The binder, a nanobody, covered a patch of β-strands and adjoining loops on a cupin from Actinomycetes. This surface mixed hydrophobic side chains with polar and charged ones.

Target sequence: MSTGSHGDVQLENEHFRVTQWTIEPGGVIPMHRHDFEYVVIPLVTDIMHVRNADGTEIEAALQTGVSYTRPAGSEHEVSNPHSSANIVFVEVEKLA

Starting binder sequence: EVQLVESGGGLVQAGGSLRLSCVASGITVSLSFLAWYRQPPGNERDWVATILRDITVYADSVKGRFTVSRDNAKNTLYLQMNSLEPEDTATYYCWDFNNDIWGQGTLVTVSS

Backbone model:
């Protein structure tokens, strides 16, 4: 079964890895852990559901071009349970 | 080190109002992705509201009754709660989504 999501690495160097993520309606990026601190840059305005490894949940209000950070060690599942449109965002990981 | 300290909780009659404060250090509230949560007695934490920059999003159960605001000079996030109902009884937490840091919480009890 497809997760309904995919990531596309746009660039990587010794300092940064940049990935564009797409989550289709009903899709999920399954539970995963981030080894690096990162910036999220939404490309759409929508509500994304986040479920952390400890079970806490948040509805994250993404706004096109309004960036935010997440810490190294974040472990979560993110999904698109509410929208009829794709959720699209870019992650910029700080590798060094 | 990021720290969040909630205050302003207490006992209030149904229909009443209360304003909660979350004083932050180690972050700039106006630039931070912050949230209010509440944990009713014996239950899990429920999301109440989220704020980033100029956008605030509220849970359906509190829309029209609760308002989030900030005082940048005091580096403080507020939750104004109006038309309180007994089901609003909970420990209220502020949360820094950017850093995964929680405050210790402030108890709100709404009596009928």
């Amino acid at each position: 079964m497809s997760t309904g999501s995919h990531g596309d690495v746009q660039l990587e160097n010794e300092h940064f890895r940049v990935t564009q993520w797409t989550i289709e309606p009903g899709g999920v990026i399954p539970m995963h852990r981030h080894d690096f601190e990162y910036v999220v840059i939404p490309l759409v305005t929508d509500i994304m559901h986040v479920r952390n490894a400890d079970g806490t949940e948040i509805e994250a209000a993404l706004q096109t071009g309004v960036s935010y950070t997440r810490p190294a060690g974040s472990e979560h599942e993110v999904s698109n349970p509410h929208s009829s449109a794709n959720i699209v965002f870019v992650e910029v990981e700080k590798l060094a | 080190e990021v720290q969040l300290v909630e205050s302003g909780g207490g006992l209030v009659q149904a229909g009443g109002s209360l304003r909660l404060s979350c004083v932050a250090s180690g972050i700039t509230v106006s630039l931070s992705f912050l949230a209010w949560y509440r944990q009713p007695p014996g239950n899990e934490r429920d999301w109440v509201a989220t704020i980033l920059r100029d956008i605030t999003v509220y849970a359906d159960s509190v829309k029209g009754r609760f308002t989030v605001s900030r005082d940048n000079a005091k580096n403080t996030l507020y939750l104004q709660m109006n038309s309180l109902e007994p089901e609003d009884t909970a420990t209220y937490y502020c949360w820094d989504f950017n850093n995964d840091i929680w405050g210790q919480g402030t108890l709100v009890t709404v009596s009928s």

All structures and binding outcomes here were computed, and none was measured. Numbering runs sequentially along each chain, not by an antibody scheme. Every substitution was made in the binder, on the best design so far, called the parent.

## Variant 1: L52I, I55L

In CDR2, L52 lay against target V66 and Y68, and I55 against target Q63. The predicted verdict on L52I with I55L was destabilizing for binding. No reliable bound structure emerged. Both swaps preserved hydrophobicity and size, so side-chain shape may have mattered at one or both sites.

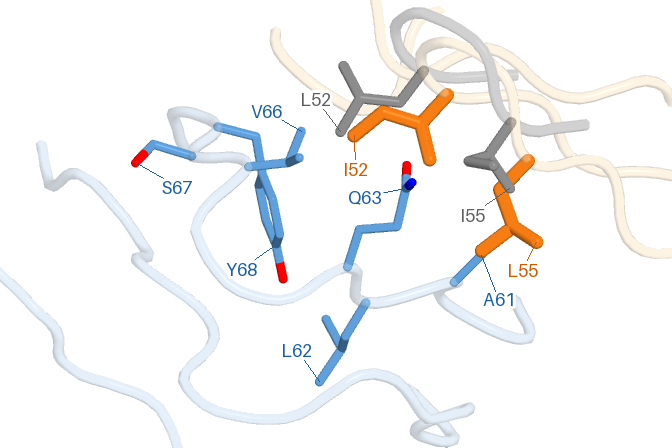
L52I and I55L near target Q63, V66 and Y68, with old side chains gray, new ones orange and target residues blue. Throughout, dashed lines are the polar contacts of just the one model drawn; a bond that most other predictions lack is treated as absent in the text.

## Variant 2: F33Y, I55M, N98S

F33 in CDR1 touched target A60 and Y68, I55 touched target Q63, and N98 in CDR3 hydrogen-bonded to the backbone of target T69. Predicted binding was enhanced by F33Y, I55M and N98S together, and this variant became the parent.

Y33 kept the ring's contacts and added a hydrogen bond to the backbone of target A61. The longer, flexible M55 reached target I47 and A61 as well as Q63, while S98 kept its predecessor's bond and nestled against target T69. Any of these could have contributed.

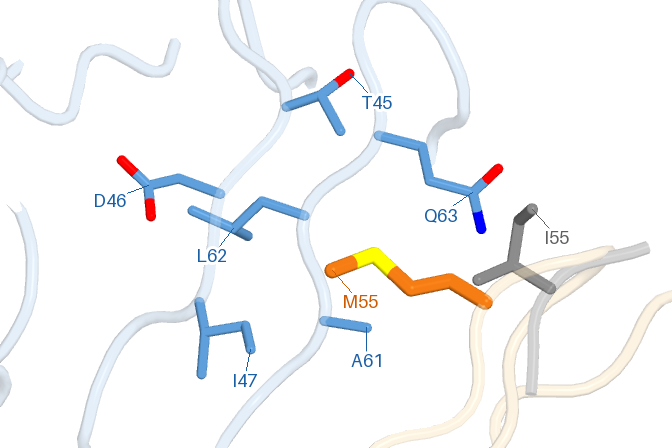
I55M beside target I47, A61 and Q63.

## Variant 3: M55H, V57L, D100Y

M55 contacted target I47, A61 and Q63, its CDR2 neighbor V57 shared the first two, and D100 in CDR3 grazed target P71. After M55H, V57L and D100Y, the binder showed a large loss in predicted affinity. It could not be placed with confidence. Two rings and a longer aliphatic side chain may have crowded the interface.

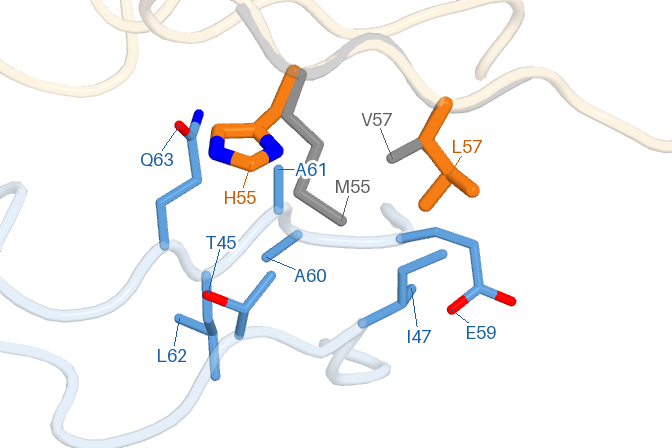
M55H and V57L, overlaid on the parent's pose, near target I47, A61 and Q63.

## Variant 4: Y33F, T50S, S98T

Y33, T50 in CDR2 and S98 hydrogen-bonded to the target backbone at A61, E59 and T69, respectively. With Y33F, T50S and S98T, modelled binding was far weaker than the parent's, and the binding mode was unresolved. Phenylalanine lacks tyrosine's hydroxyl, but the methyl group removed at binder position 50 or added at 98 could also have mattered.

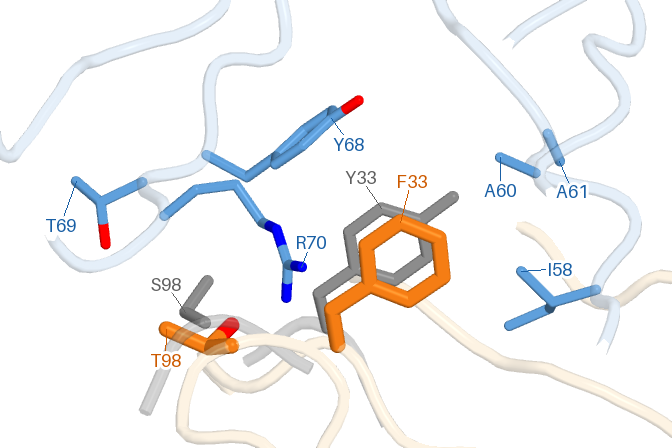
Y33F and S98T near target A61, Y68 and T69.

## Variant 5: L52Q, D100E

L52 rested on target V66 and Y68 and made a backbone hydrogen bond to target Q63, while D100 only brushed target P71. For this binder, L52Q with D100E was predicted to help binding, and both were carried forward.

E100 formed a salt bridge with target R70 and lay against P71. Q52 kept the backbone bond but gave up the hydrophobic contacts, and V57 lost target A61. Glutamate's extra methylene plausibly brought its charge within reach, although that substitution was not tested alone.

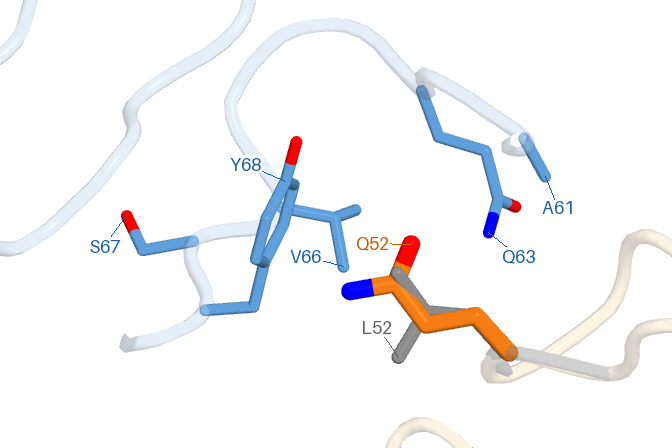
L52Q beside target Q63, V66 and Y68.

## Variant 6: F97L, E100D

F97 in CDR3 touched target I58, Y68 and R70, with a backbone hydrogen bond to R70, and E100 held the salt bridge. The computed verdict on F97L with E100D was roughly neutral, so the parent stayed.

L97 lost only target I58, D100 lost the salt bridge, and Q52 gained a hydrogen bond to the backbone of target S67. That bond may have offset the losses, but the contacts did not clearly explain the tie.

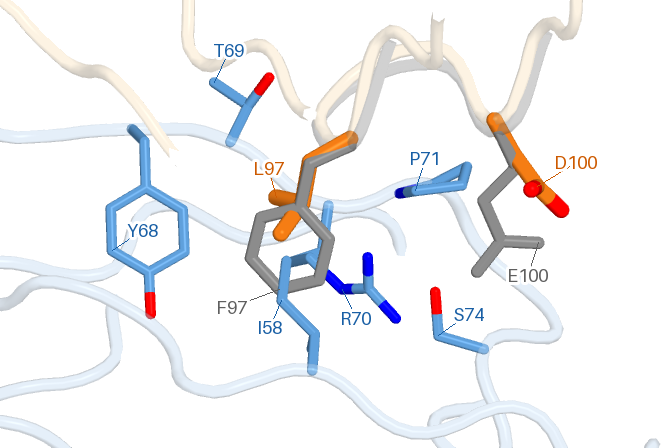
F97L and E100D near target I58, Y68, R70 and P71.

## Variant 7: Y33R, S98R

Y33 lay against target A60, A61 and Y68 and bonded to the A61 backbone, while S98 bonded to the backbone of target T69. Predicted binding was greatly diminished by Y33R with S98R. No dependable complex was obtained. Two long cations may have been hard to accommodate, particularly with target R70 nearby.

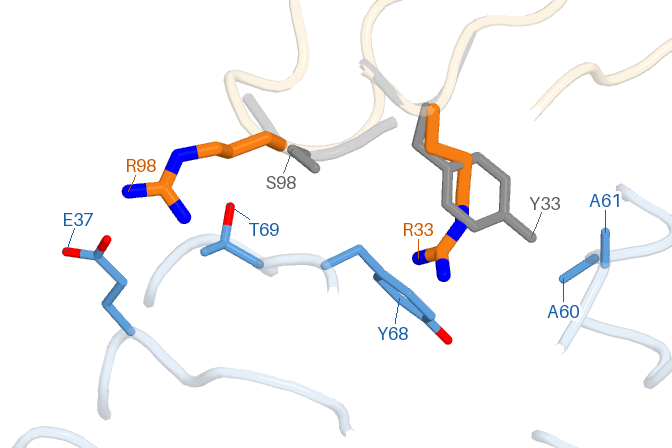
Y33R and S98R, superimposed on the parent's pose, near target A61, Y68 and T69.

## Variant 8: V57H

V57 touched target I47. After V57H alone, the binder showed a loss in predicted affinity.

H57 still touched target I47, but M55 no longer did. F97 gained contact with target A60 and E100 with target R70. A bulkier, more polar ring probably suited this hydrophobic spot less well than valine.

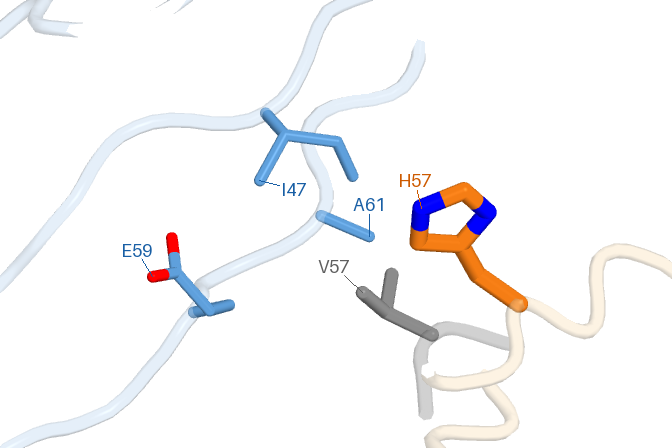
V57H beside target I47, E59 and A61.

## Variant 9: Y33L, R53K, V57D

Y33 held its place by target A60, A61 and Y68, R53 in CDR2 leaned on target V66, and V57 touched target I47. The variant carrying Y33L, R53K and V57D was predicted to bind far more weakly than the parent. Its placement was uncertain. Losing the tyrosine's hydrogen bond and putting a carboxylate beside an isoleucine were both plausible costs.

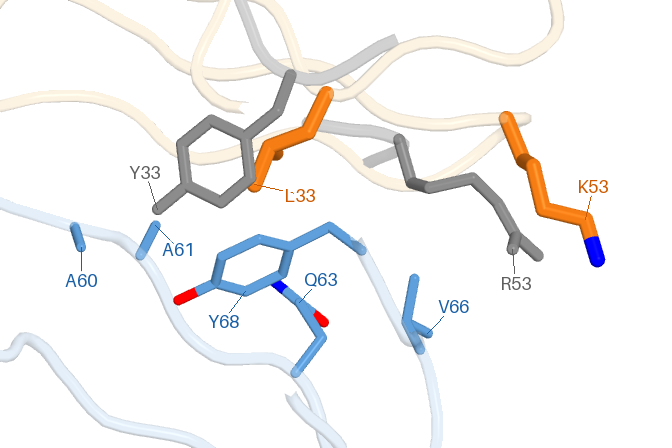
Y33L and R53K near target A60, A61, V66 and Y68.

## Variant 10: T50V, M55N

T50 touched target I58 and bonded to the backbone of target E59, while M55 spanned target I47, A61 and Q63. T50V with M55N was predicted to hinder binding severely, and no trustworthy bound structure resulted. Valine lacks threonine's hydroxyl and asparagine lacks methionine's nonpolar reach, so either could have been responsible.

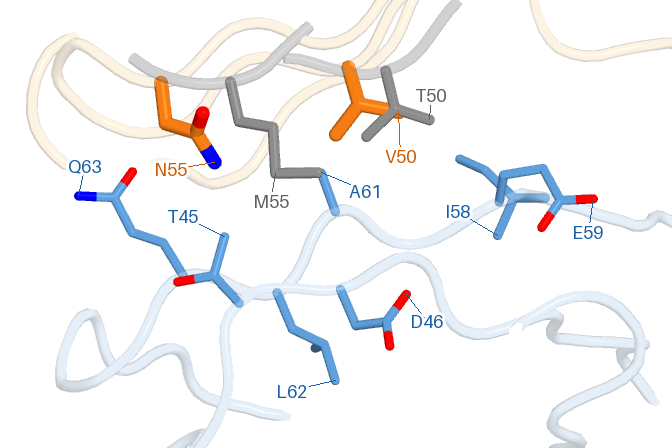
T50V and M55N near target I58, E59, A61 and Q63.

## Variant 11: R53G

R53 rested against target V66. The predicted verdict on R53G was strongly stabilizing for binding, and it joined the parent.

G53 only skimmed target Q63 and V66, but the neighboring D54 now lay against target Q63 and made two hydrogen bonds to it, one through the backbone. Q52 lost its bond to that residue, and M55 lost target I47. Glycine's small size and backbone freedom probably let CDR2 settle differently, so removing a side chain helped its neighbor engage.

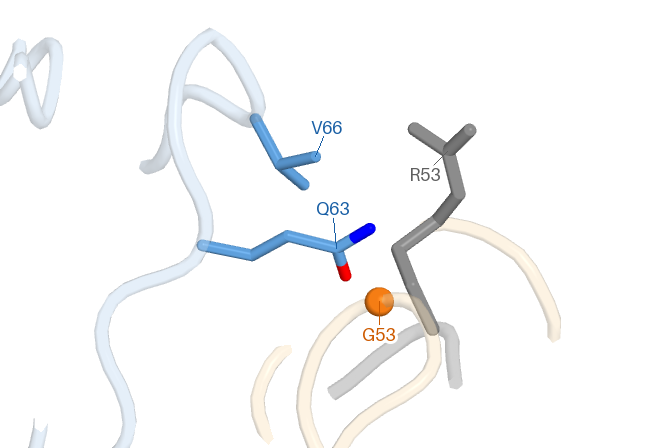
R53G beside target Q63 and V66.

## Variant 12: T50S, Q52D, D54S

T50 bonded to the backbone of target E59, Q52 sat loosely near target V66 and Y68, and D54 gripped target Q63. Modelled binding was sharply diminished by T50S, Q52D and D54S. The complex was too uncertain to read. Disturbing D54's bonds or placing a charge near hydrophobic residues may have been costly.

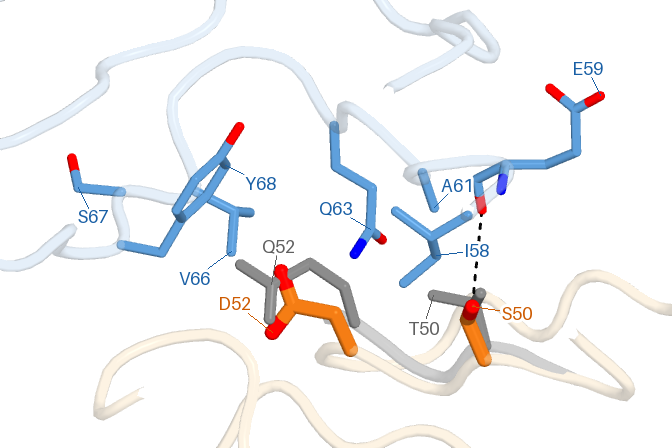
T50S and Q52D near target E59, V66 and Y68.

## Variant 13: Y33E, T50V, F97E

Y33 and F97 both pressed against target Y68, F97 also touched target I58 and R70, and T50 bonded to the backbone of target E59. After Y33E, T50V and F97E, predicted affinity fell far below the parent's.

E33 kept the bond to target A61 but lost Y68. E97 gained a salt bridge with target R70 but lost I58. V50 traded its hydrogen bond for contact with target A61, and D54 lost its backbone bond to target Q63. The new salt bridge apparently could not repay these losses and the cost of shielding two carboxylates from water.

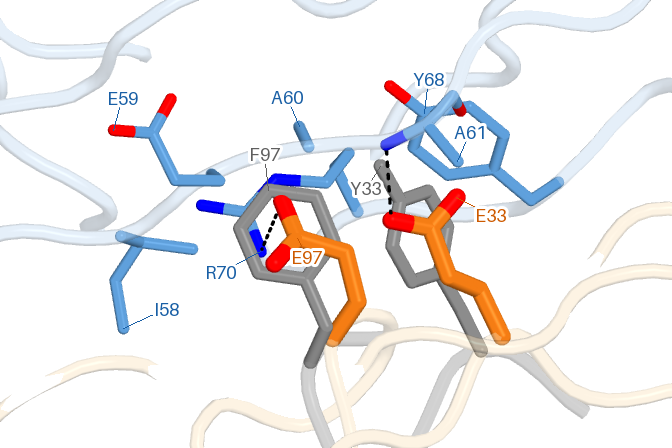
Y33E and F97E near target I58, A61, Y68 and R70.

## Variant 14: Y33R, M55I

Y33 still met target A60, A61 and Y68, and M55 now stretched across target T45, A61, L62 and Q63. With Y33R and M55I, computed binding was far weaker than the parent's. No convincing placement was found. Isoleucine had been tolerated in the starting design, which cast suspicion on the arginine without isolating it.

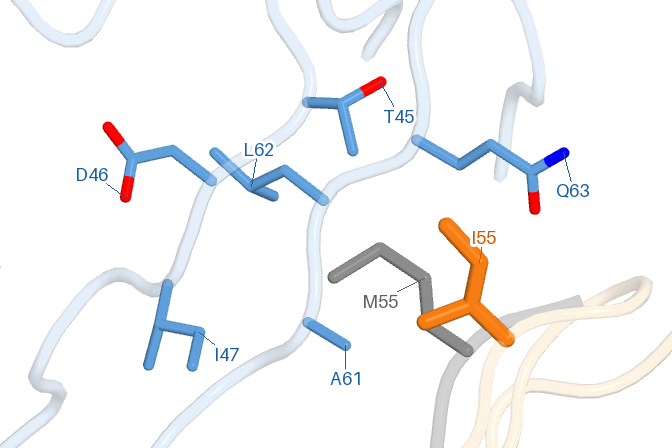
M55I beside target T45, A61, L62 and Q63.

## Variant 15: Q52W, S98D

Q52 made only glancing contacts, including target V66 and Y68, and S98 bonded to the backbone of target T69. Q52W with S98D was predicted to hinder binding greatly.

W52 did settle against target V66 and Y68, but D98 lost the hydrogen bond. D54 lost its packing against target Q63, and M55 against target L62. The bulky indole may have displaced CDR2, and aspartate cannot normally donate a hydrogen bond as serine does.

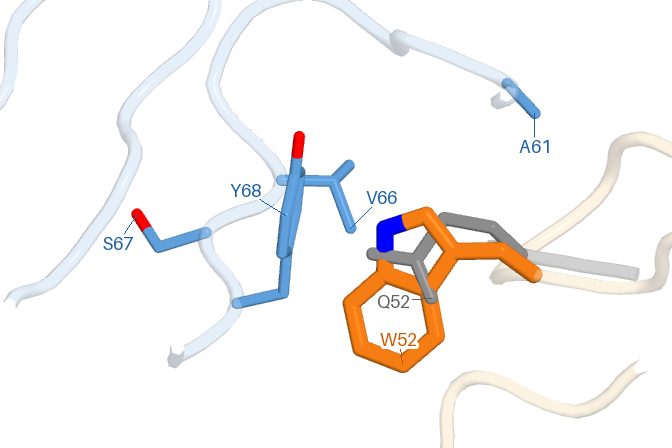
Q52W beside target V66, S67 and Y68.

## Variant 16: Y33T, F97I, E100G

Y33 and F97 flanked target Y68, and E100 paired with target R70. The predicted verdict on Y33T, F97I and E100G was strongly destabilizing. The binder found no well-defined position, perhaps because two aromatic rings and the salt bridge were removed at once.

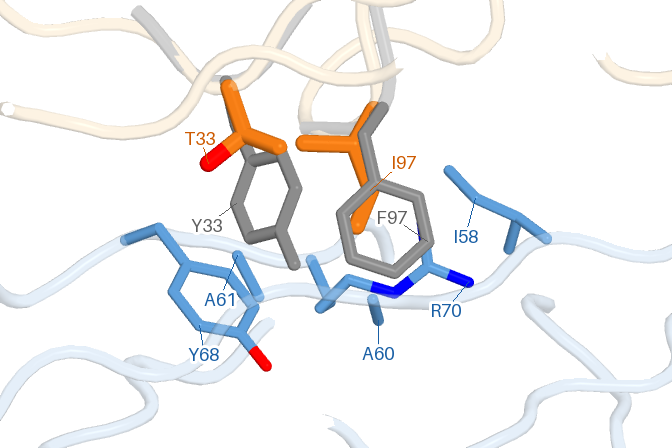
Y33T and F97I, laid over the parent's pose, near target I58, A60, Y68 and R70.

## Variant 17: Q52L, W95Q, S98N

Q52 hovered near target V66 and Y68, W95 in CDR3 lay on target I58, and S98 bonded to the backbone of target T69. Predicted binding was enhanced by Q52L, W95Q and S98N, and all three were kept.

L52 restored the hydrophobic contacts, and N98 made both the backbone bond and a second hydrogen bond to target T69. Q95 scarcely reached target I58, but framework Y37 now touched it and shifted its hydrogen bond from the backbone of target E57 to that of E59. Framework W47 gained target I47, while Y33 lost its packing against target A60 and A61. Removing the tryptophan may have let the framework reseat, though the two reversions could equally explain the gain.

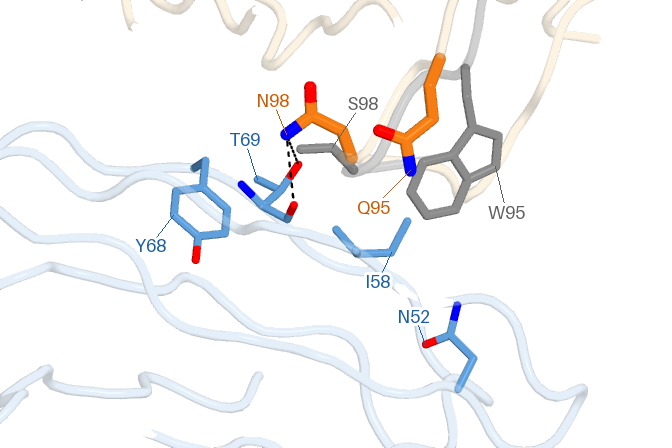
W95Q and S98N near target I58, Y68 and T69.

## Variant 18: F97H, E100D

F97 contacted target I58, A60, Y68 and R70. E100 formed its salt bridge with target R70 and touched P71 and S74. After F97H and E100D, the binder showed a large loss in predicted affinity.

H97 added a hydrogen bond to target R70 but lost I58 and A60. D100 kept the salt bridge with less packing, and Y37 lost its bond to target E59. Since E100D had been tolerated alongside leucine, histidine's polarity was the likelier cause, although the parent had changed since then.

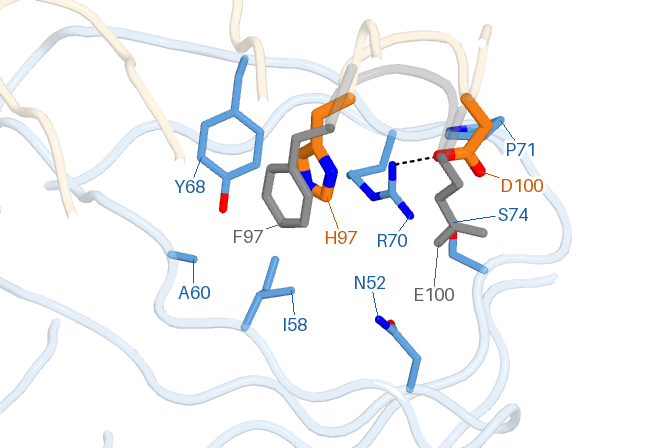
F97H and E100D near target I58, A60, Y68 and R70.

## Variant 19: Y33R, L52S, E100I

Y33 bonded to the backbone of target A61, L52 covered target V66 and Y68, and E100 paired with target R70. The variant with Y33R, L52S and E100I was predicted to bind far more weakly than the parent. No reliable complex emerged, possibly because aromatic, aliphatic and charged contacts were all disturbed together.

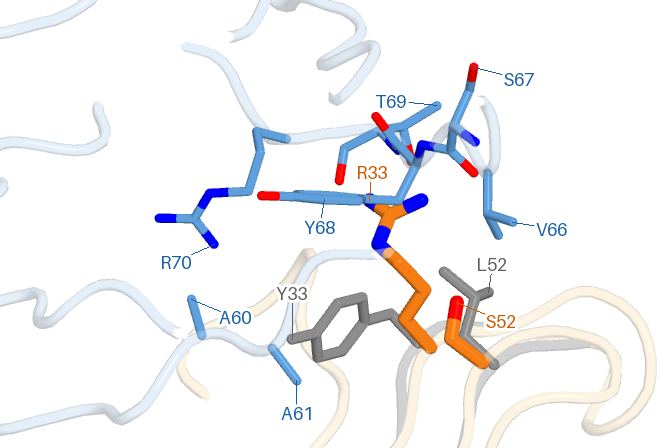
Y33R and L52S, overlaid on the parent's pose, near target A61, V66 and Y68.

## The resulting design

Variant 17 was the best overall, with a confidently modelled interface and far better predicted binding than the start. It carried F33Y, R53G, I55M, W95Q and D100E, while binder positions 52 and 98 had returned to their starting residues.

Final binder sequence: EVQLVESGGGLVQAGGSLRLSCVASGITVSLSYLAWYRQPPGNERDWVATILGDMTVYADSVKGRFTVSRDNAKNTLYLQMNSLEPEDTATYYCQDFNNEIWGQGTLVTVSS

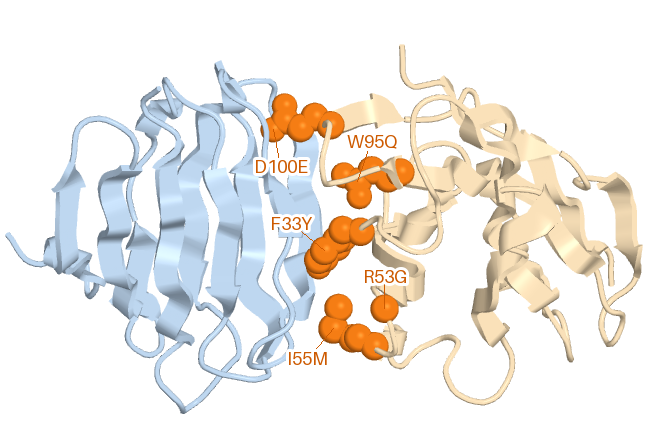
The whole final complex, with the target pale blue, the binder pale orange and side chains that differ from the start as orange spheres.

## What this target wants

The predictions favored nonpolar cover for target I58, A60, V66 and Y68, supplied by binder F97, L52 and Y33 with help from framework Y37 and W102. Leucine at binder position 97 and glutamine at 52 were workable in some combinations. Around target I47, A61 and Q63, they favored binder W47, a flexible M55 and a small hydrophobic V57.

They also favored hydrogen bonds to the target backbone, from binder Y37 to E59, Y33 to A61 and N98 to T69, and an acidic side chain at binder position 100, preferably glutamate, for target R70. Glycine at binder position 53 gave the clearest individual gain, probably by freeing CDR2.

The predictions argued against histidine at binder position 57 and, less directly, against replacing Y33 or T50, putting polar side chains at 55 or 97, or putting charges at 98. Those warnings came from combined substitutions, so they are less certain. An added salt bridge or hydrogen bond did not rescue variants that gave up hydrophobic contact at binder position 97.